The target was a DUF1653 domain-containing protein from the TACK group: MTEDKFKNEKIKLTPETGFNLVGMDYFAEPGNQLYLVEHFEMYQDALNAKKDRKNPDEYFVLYKGTGEEFFCR

The starting antibody Fv, with heavy (H:) and light (L:) chains each numbered sequentially: VH: QVQLQQPGAELVKPGASVKLSCKASGYSFTFSLMHWVKQRPGRGLEWIGRIPTIFDAAKYNEKFKSKATLTVDKPSSTAYMQLSSLTSEDSAVYYCARFDLSTYPLYLYWGQGTTLTVSS VL: QAVVTQESALTTSPGETVTLTCRSSTGAVGTSYYVNWVQEKPDHLFTGLIGGTSSRMPGVPARFSGSLIGDKAALTITGAQTEDEAIYFCALSNNRGMVFGGGTKLTVL

Structure prediction before any mutation:
Amino acid sequence: MTEDKFKNEKIKLTPETGFNLVGMDYFAEPGNQLYLVEHFEMYQDALNAKKDRKNPDEYFVLYKGTGEEFFCR
Amino acid sequence: QVQLQQPGAELVKPGASVKLSCKASGYSFTFSLMHWVKQRPGRGLEWIGRIPTIFDAAKYNEKFKSKATLTVDKPSSTAYMQLSSLTSEDSAVYYCARFDLSTYPLYLYWGQGTTLTVSS
Amino acid sequence: QAVVTQESALTTSPGETVTLTCRSSTGAVGTSYYVNWVQEKPDHLFTGLIGGTSSRMPGVPARFSGSLIGDKAALTITGAQTEDEAIYFCALSNNRGMVFGGGTKLTVL
Repeated sequence: MTEDKFKNEKIKLTPETGFNLVGMDYFAEPGNQLYLVEHFEMYQDALNAKKDRKNPDEYFVLYKGTGEEFFCR
Repeated sequence: QVQLQQPGAELVKPGASVKLSCKASGYSFTFSLMHWVKQRPGRGLEWIGRIPTIFDAAKYNEKFKSKATLTVDKPSSTAYMQLSSLTSEDSAVYYCARFDLSTYPLYLYWGQGTTLTVSS
Repeated sequence: QAVVTQESALTTSPGETVTLTCRSSTGAVGTSYYVNWVQEKPDHLFTGLIGGTSSRMPGVPARFSGSLIGDKAALTITGAQTEDEAIYFCALSNNRGMVFGGGTKLTVL
């Protein structure tokens, strides 16, 4: 199922500790739409890295405790 | 096939707000990229913004940032666009258009449009 | 910021081949954008034709084909028919949004 593919991408990219900056490519094939940009130990570092990107709205900080919802700014 | 249902017409007064709906029927709404488009005679098509159904991450054409607000209600499979502080310049046909992100290649499916008339 | 340019009008005859083009002010269309072609018929009837530059949507007649010609996207109608009289828009998409060309009014006489 395509919903399962997206859920699996999210699970793969949720770190056990710390924070992952993750990008979304809406125009990629299903199963390849999320990608890891970088892992951070500190939330603020991940957030700063997001804000420094040309198009911050395409990037998300993913961390444990958001496994069912993976958005934060 | 995928159907996007929009009301045919809305009549509103200047200064009011309106919330236009776009209901998906018969198929999964949960992995969509929903676009909104304005058409006026002689002005072509203007992209207003888009909202993915899996994130609350709407993005807008700068021209429409203070005019339009996009939301999604997943339980009802409905996308919404609220237009505020209406003027006669907002009279137009408004379309929703959808990419199904669970498929490839991506095809653009159109609603039938809502004709908005802003009149005293 | 891109300006997307299409022919404003083209005239063809039944049975002839006609090609509509779509150019972006920002450079090569095929590398920068996800390309869709859309047909508008009377009473604001919008129907998707092509996605991903060249892939026909289910139910679209085989006479419609999409391609790249240099820096432009192209929609070719091989063996045009009277019912193909319509306005054709290209839509150029990326993660940030979508921009439309001005539309080509195709007349079939």

All structures and binding effects here were predicted from computer-built interfaces, and none was measured.

## Mutant 1

L:R96S left predicted binding unchanged. The arginine in CDR-L3 had rested against target Asn55, whereas the shorter serine only grazed Asn55 and Glu58. A salt bridge from H:Lys59 to target Asp57 also disappeared, with no evident net cost. The parent sequence was kept.

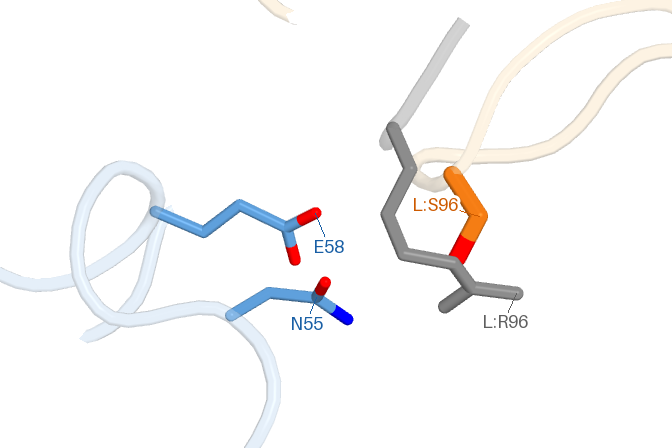
L:R96S near target Asn55 and Glu58, with the old side chain gray, the new one orange and target residues blue. Here and below, any dashes link polar atoms that lie close in one sampled model; some don't hold up in repeat predictions, and the text doesn't count them.

## Mutant 2

The predicted effect of L:T53G was neutral, and it was not adopted. Neither threonine nor glycine at this CDR-L2 position made a lasting contact with the target, which probably explains the tolerance.

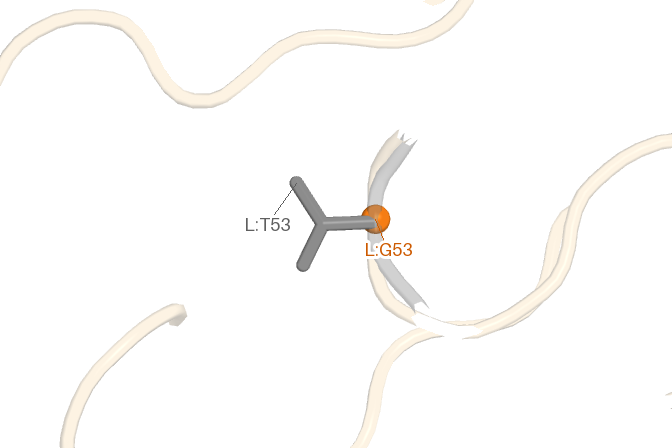
L:T53G, with the old binder overlaid on the new pose and no target residue close enough to draw.

## Mutant 3

With H:F99E, H:L101S, H:T103N and L:N95W together, the antibody was far less likely to bind, by the model, and all four were dropped. In CDR-H3, H:Phe99 and H:Leu101 had covered target Phe27 and Tyr26, while H:Thr103 only brushed Pro30. In CDR-L3, L:Asn95 had hydrogen-bonded to target Glu58 and the backbone of Met24 and Tyr26.

The mutant could not be placed reliably. Polar replacements probably suited the aromatic rings poorly, and tryptophan cannot reproduce an amide's hydrogen bonding, but no single substitution could be blamed.

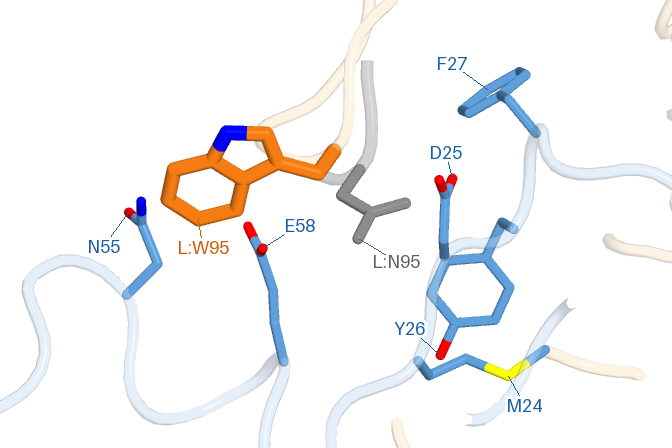
L:N95W overlaid on the earlier design's pose, with target Met24, Asp25, Tyr26, Phe27, Asn55 and Glu58.

## Mutant 4

H:L33M was predicted to bind about as tightly as the parent sequence, which stayed in place. Methionine lay against target Tyr26 just as the CDR-H1 leucine had, so one hydrophobic side chain apparently stood in for the other in this setting.

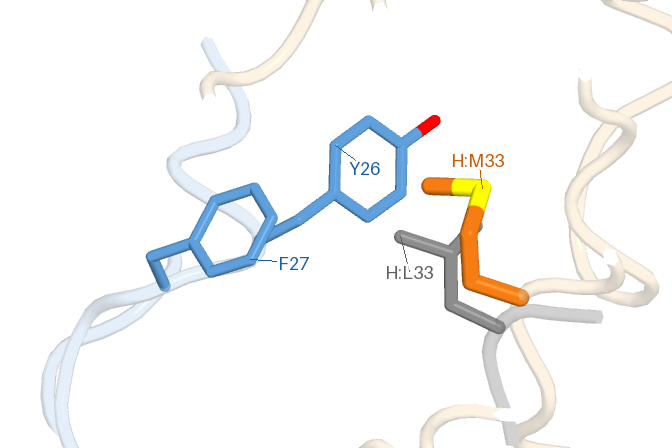
H:L33M beside target Tyr26 and Phe27.

## Mutant 5

H:Y104G reduced predicted binding and was discarded. The CDR-H3 tyrosine had stretched across target loop residues Ala28, Glu29 and Pro30, while glycine held no stable contact. Losing that broad ring surface was the likely cause, perhaps along with a floppier antibody loop.

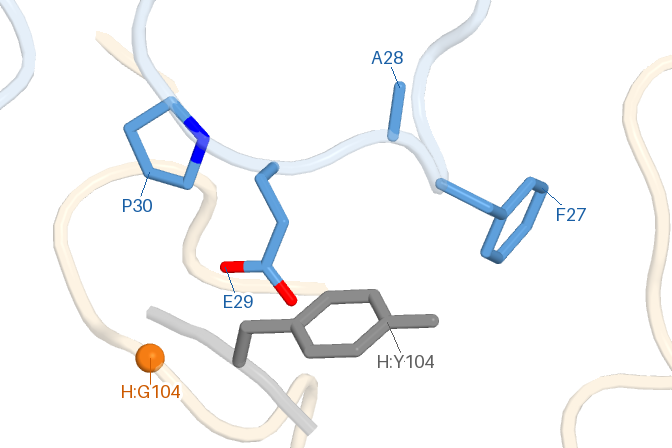
H:Y104G with target Phe27, Ala28, Glu29 and Pro30.

## Mutant 6

Pairing H:F55R with H:L101S had a strongly negative predicted effect, and neither was retained. H:Phe55 in CDR-H2 had nestled among target Met24, Tyr26, Phe60, Phe70 and Phe71, and H:Leu101 had met Tyr26. No trustworthy binding arrangement emerged for the mutant. A charge in that greasy patch, the loss of the leucine, or both could have been responsible.

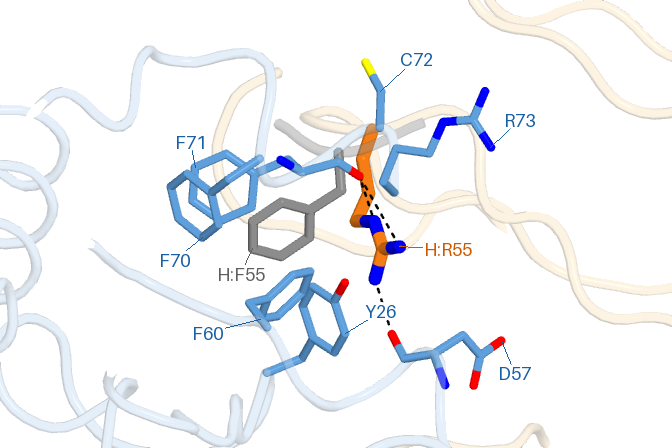
H:F55R with target residues including Tyr26, Phe60, Phe70 and Phe71.

## Mutant 7

The combination of L:Y34L and L:R96F was predicted to bind much more weakly and was rejected. L:Tyr34 in CDR-L1 had leaned on target Phe27, and L:Arg96 on Asn55. The new complex was too uncertain to read contacts from. Removing a ring beside Phe27 or adding a hydrophobe at the polar edge may have hurt.

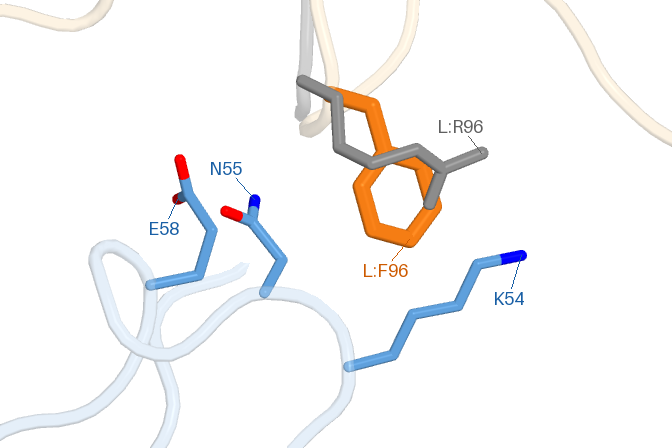
L:R96F near target Lys54, Asn55 and Glu58.

## Mutant 8

L:N94K made no appreciable difference to predicted binding and was left out. Both side chains at this CDR-L3 position merely skimmed target Phe27, suggesting a peripheral role.

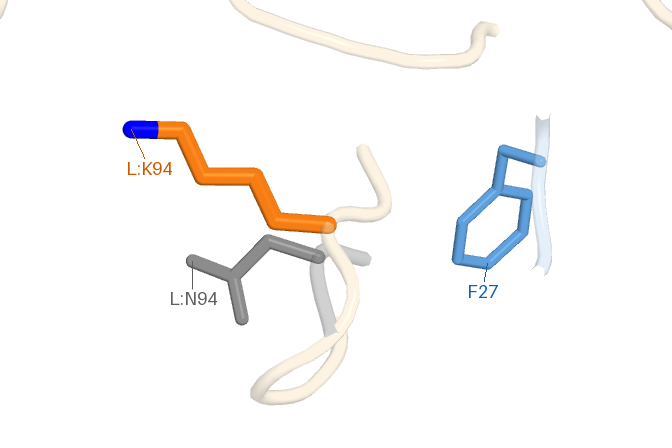
L:N94K beside target Phe27.

## Mutant 9

H:T30S came out level with the parent sequence by the score, so threonine stayed. Its hydrogen bond from CDR-H1 to target Glu3 vanished even though serine also carries a hydroxyl. That bond seemed to contribute little.

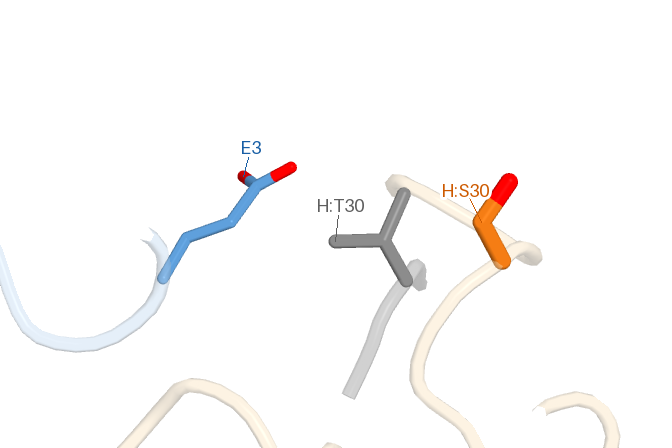
H:T30S near target Glu3.

## Mutant 10

H:L106K improved predicted binding and became the parent sequence. The CDR-H3 leucine had touched target Phe27. Lysine preserved that contact, reached Tyr26 and hydrogen-bonded to the backbone of Ala28. Its hydrocarbon stem probably did the leucine's job while its amino group added a polar anchor. L:Arg96 also gained a salt bridge to target Glu58.

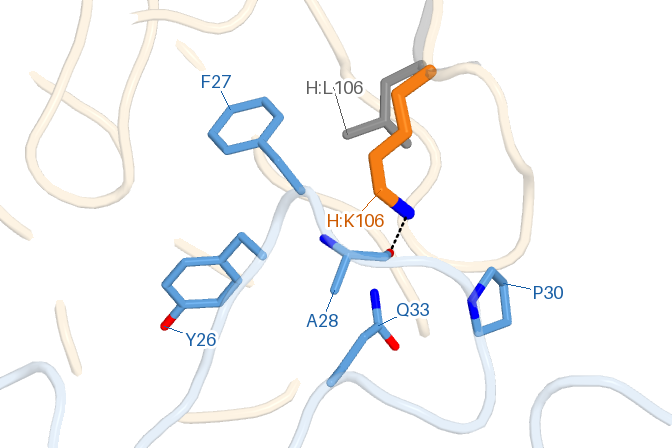
H:L106K with target Tyr26, Phe27, Ala28, Pro30 and Gln33.

## Mutant 11

L:S93F was inferior by the score and was not carried forward. Both residues at this CDR-L3 position contacted target Phe27, so the larger one found no new partner, and the bridge from L:Arg96 to target Glu58 was lost. The ring may have crowded an already well-filled site.

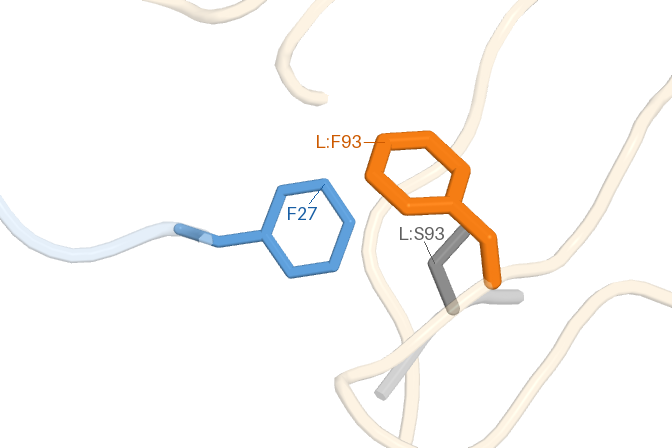
L:S93F beside target Phe27.

## Mutant 12

Predicted binding held steady with H:F55V, and the parent sequence was retained. Phenylalanine had been touching target Phe6, Met24 and Phe60, while valine settled against Phe60 and Phe71. This patch appeared to accept a smaller hydrophobe without needing a ring.

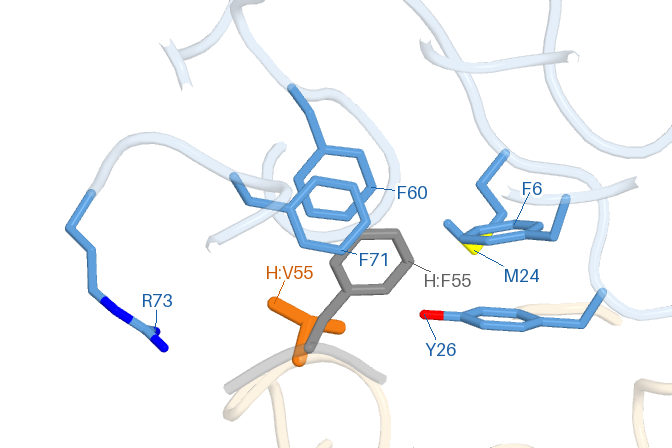
H:F55V with target residues including Phe6, Met24, Phe60 and Phe71.

## Mutant 13

For H:L33R the predicted effect was negative, so leucine remained. Arginine touched target Phe27 in addition to Tyr26, but placing its charge beside those rings may have cost more in lost hydration than the extra contact returned.

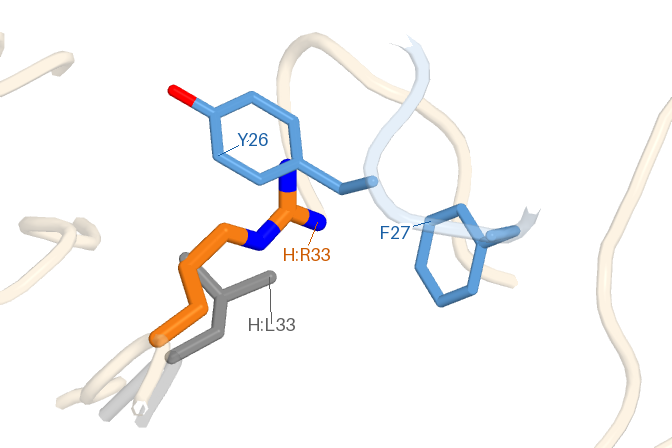
H:L33R beside target Tyr26 and Phe27.

## Mutant 14

A mutant carrying H:P52A, L:S32R, L:Y34H and L:R96H was predicted to bind more tightly and took over as the parent sequence. H:Ala52 in CDR-H2 still met target Tyr26, and L:His34 still met Phe27. L:Arg32 in CDR-L1, like the serine before it, had no persistent contact.

L:His96 exchanged arginine's salt bridge for hydrogen bonds to target Asn55 and Glu58. Meanwhile, H:Arg50 gained salt bridges to target Asp57 and Glu58, and H:Lys59 a hydrogen bond to Asn55. This polar network may have helped, though the four substitutions could not be credited separately.

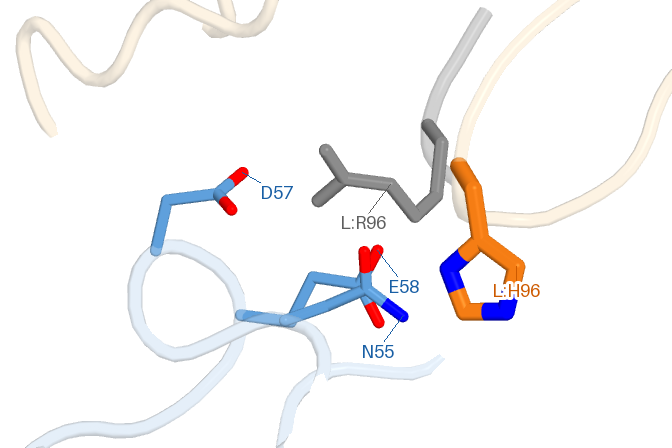
L:R96H with target Asn55, Asp57 and Glu58.

## Mutant 15

H:F99I was about as likely to bind as the parent sequence, by the model, and was not taken up. Isoleucine maintained the contact with target Phe27, suggesting that nonpolar bulk was enough here.

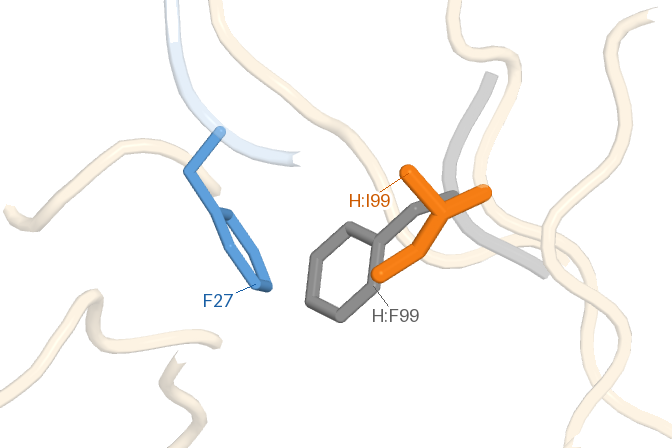
H:F99I beside target Phe27.

## Mutant 16

H:L33M, tried again on the current parent sequence, reduced predicted binding and was set aside. The contact with target Tyr26 survived, but H:Arg50 lost its salt bridge to target Asp57. That bridge had been absent when the same substitution was neutral, so the changed surroundings may have mattered, although the contacts did not settle the cause.

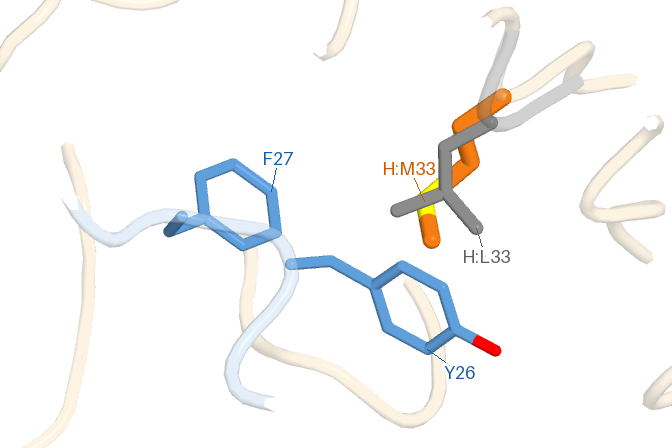
H:L33M with target Tyr26 and Phe27.

## Mutant 17

L:G30A together with L:H96D was superior by the score, and both were kept. Neither glycine nor alanine at the CDR-L1 position engaged the target. L:Asp96 gave up histidine's hydrogen bonds and scarcely reached target Asn55.

H:Phe55 and H:Ala57 gained contacts with target Glu58, while H:Arg50 lost its bridge to Asp57 and H:Lys59 its hydrogen bond to Asn55. These contacts did not readily explain the gain.

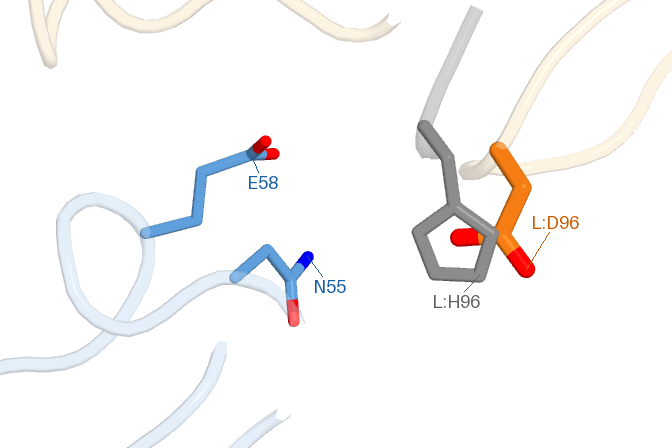
L:H96D near target Asn55 and Glu58.

## The resulting design

Mutant 17 was the best overall, with predicted binding greatly improved over the start, although its modelled interface was only moderately certain. It carried H:P52A, H:L106K, L:G30A, L:S32R, L:Y34H and L:R96D.

Its sequence: VH: QVQLQQPGAELVKPGASVKLSCKASGYSFTFSLMHWVKQRPGRGLEWIGRIATIFDAAKYNEKFKSKATLTVDKPSSTAYMQLSSLTSEDSAVYYCARFDLSTYPKYLYWGQGTTLTVSS VL: QAVVTQESALTTSPGETVTLTCRSSTGAVATRYHVNWVQEKPDHLFTGLIGGTSSRMPGVPARFSGSLIGDKAALTITGAQTEDEAIYFCALSNNDGMVFGGGTKLTVL

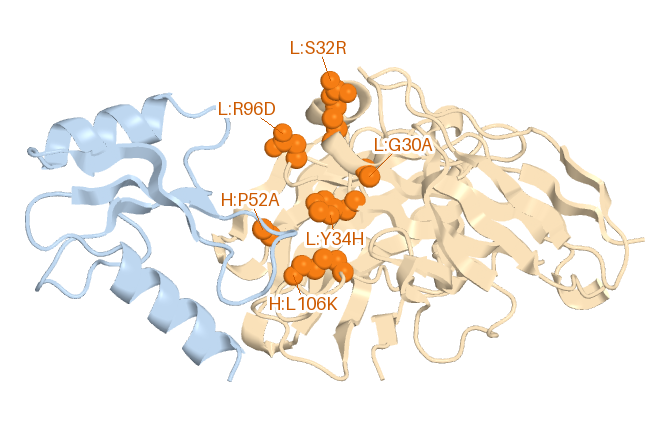
The final complex, with the target pale blue, the binder pale orange and side chains that differ from the start as orange spheres.

The predictions favored enclosing target Tyr26 and Phe27 with hydrophobic side chains at H:33, H:99 and H:101, a ring at L:34 and a small residue at L:93. Along the same target loop, they favored H:Tyr104 for surface contact and H:Lys106, the only substitution to help in isolation, for a backbone hydrogen bond. L:Asn95 also gripped the backbone, though it, H:101 and L:34 were never varied alone.

The patch around target Phe60 accepted phenylalanine or valine at H:55, and the edge near target Asn55 and Glu58 tolerated polar residues of varied charge at L:96. The predictions argued against arginine or methionine at H:33, bulk at L:93 and glycine at H:104, and most strongly against combined substitutions that stripped nonpolar or aromatic partners from the target's rings.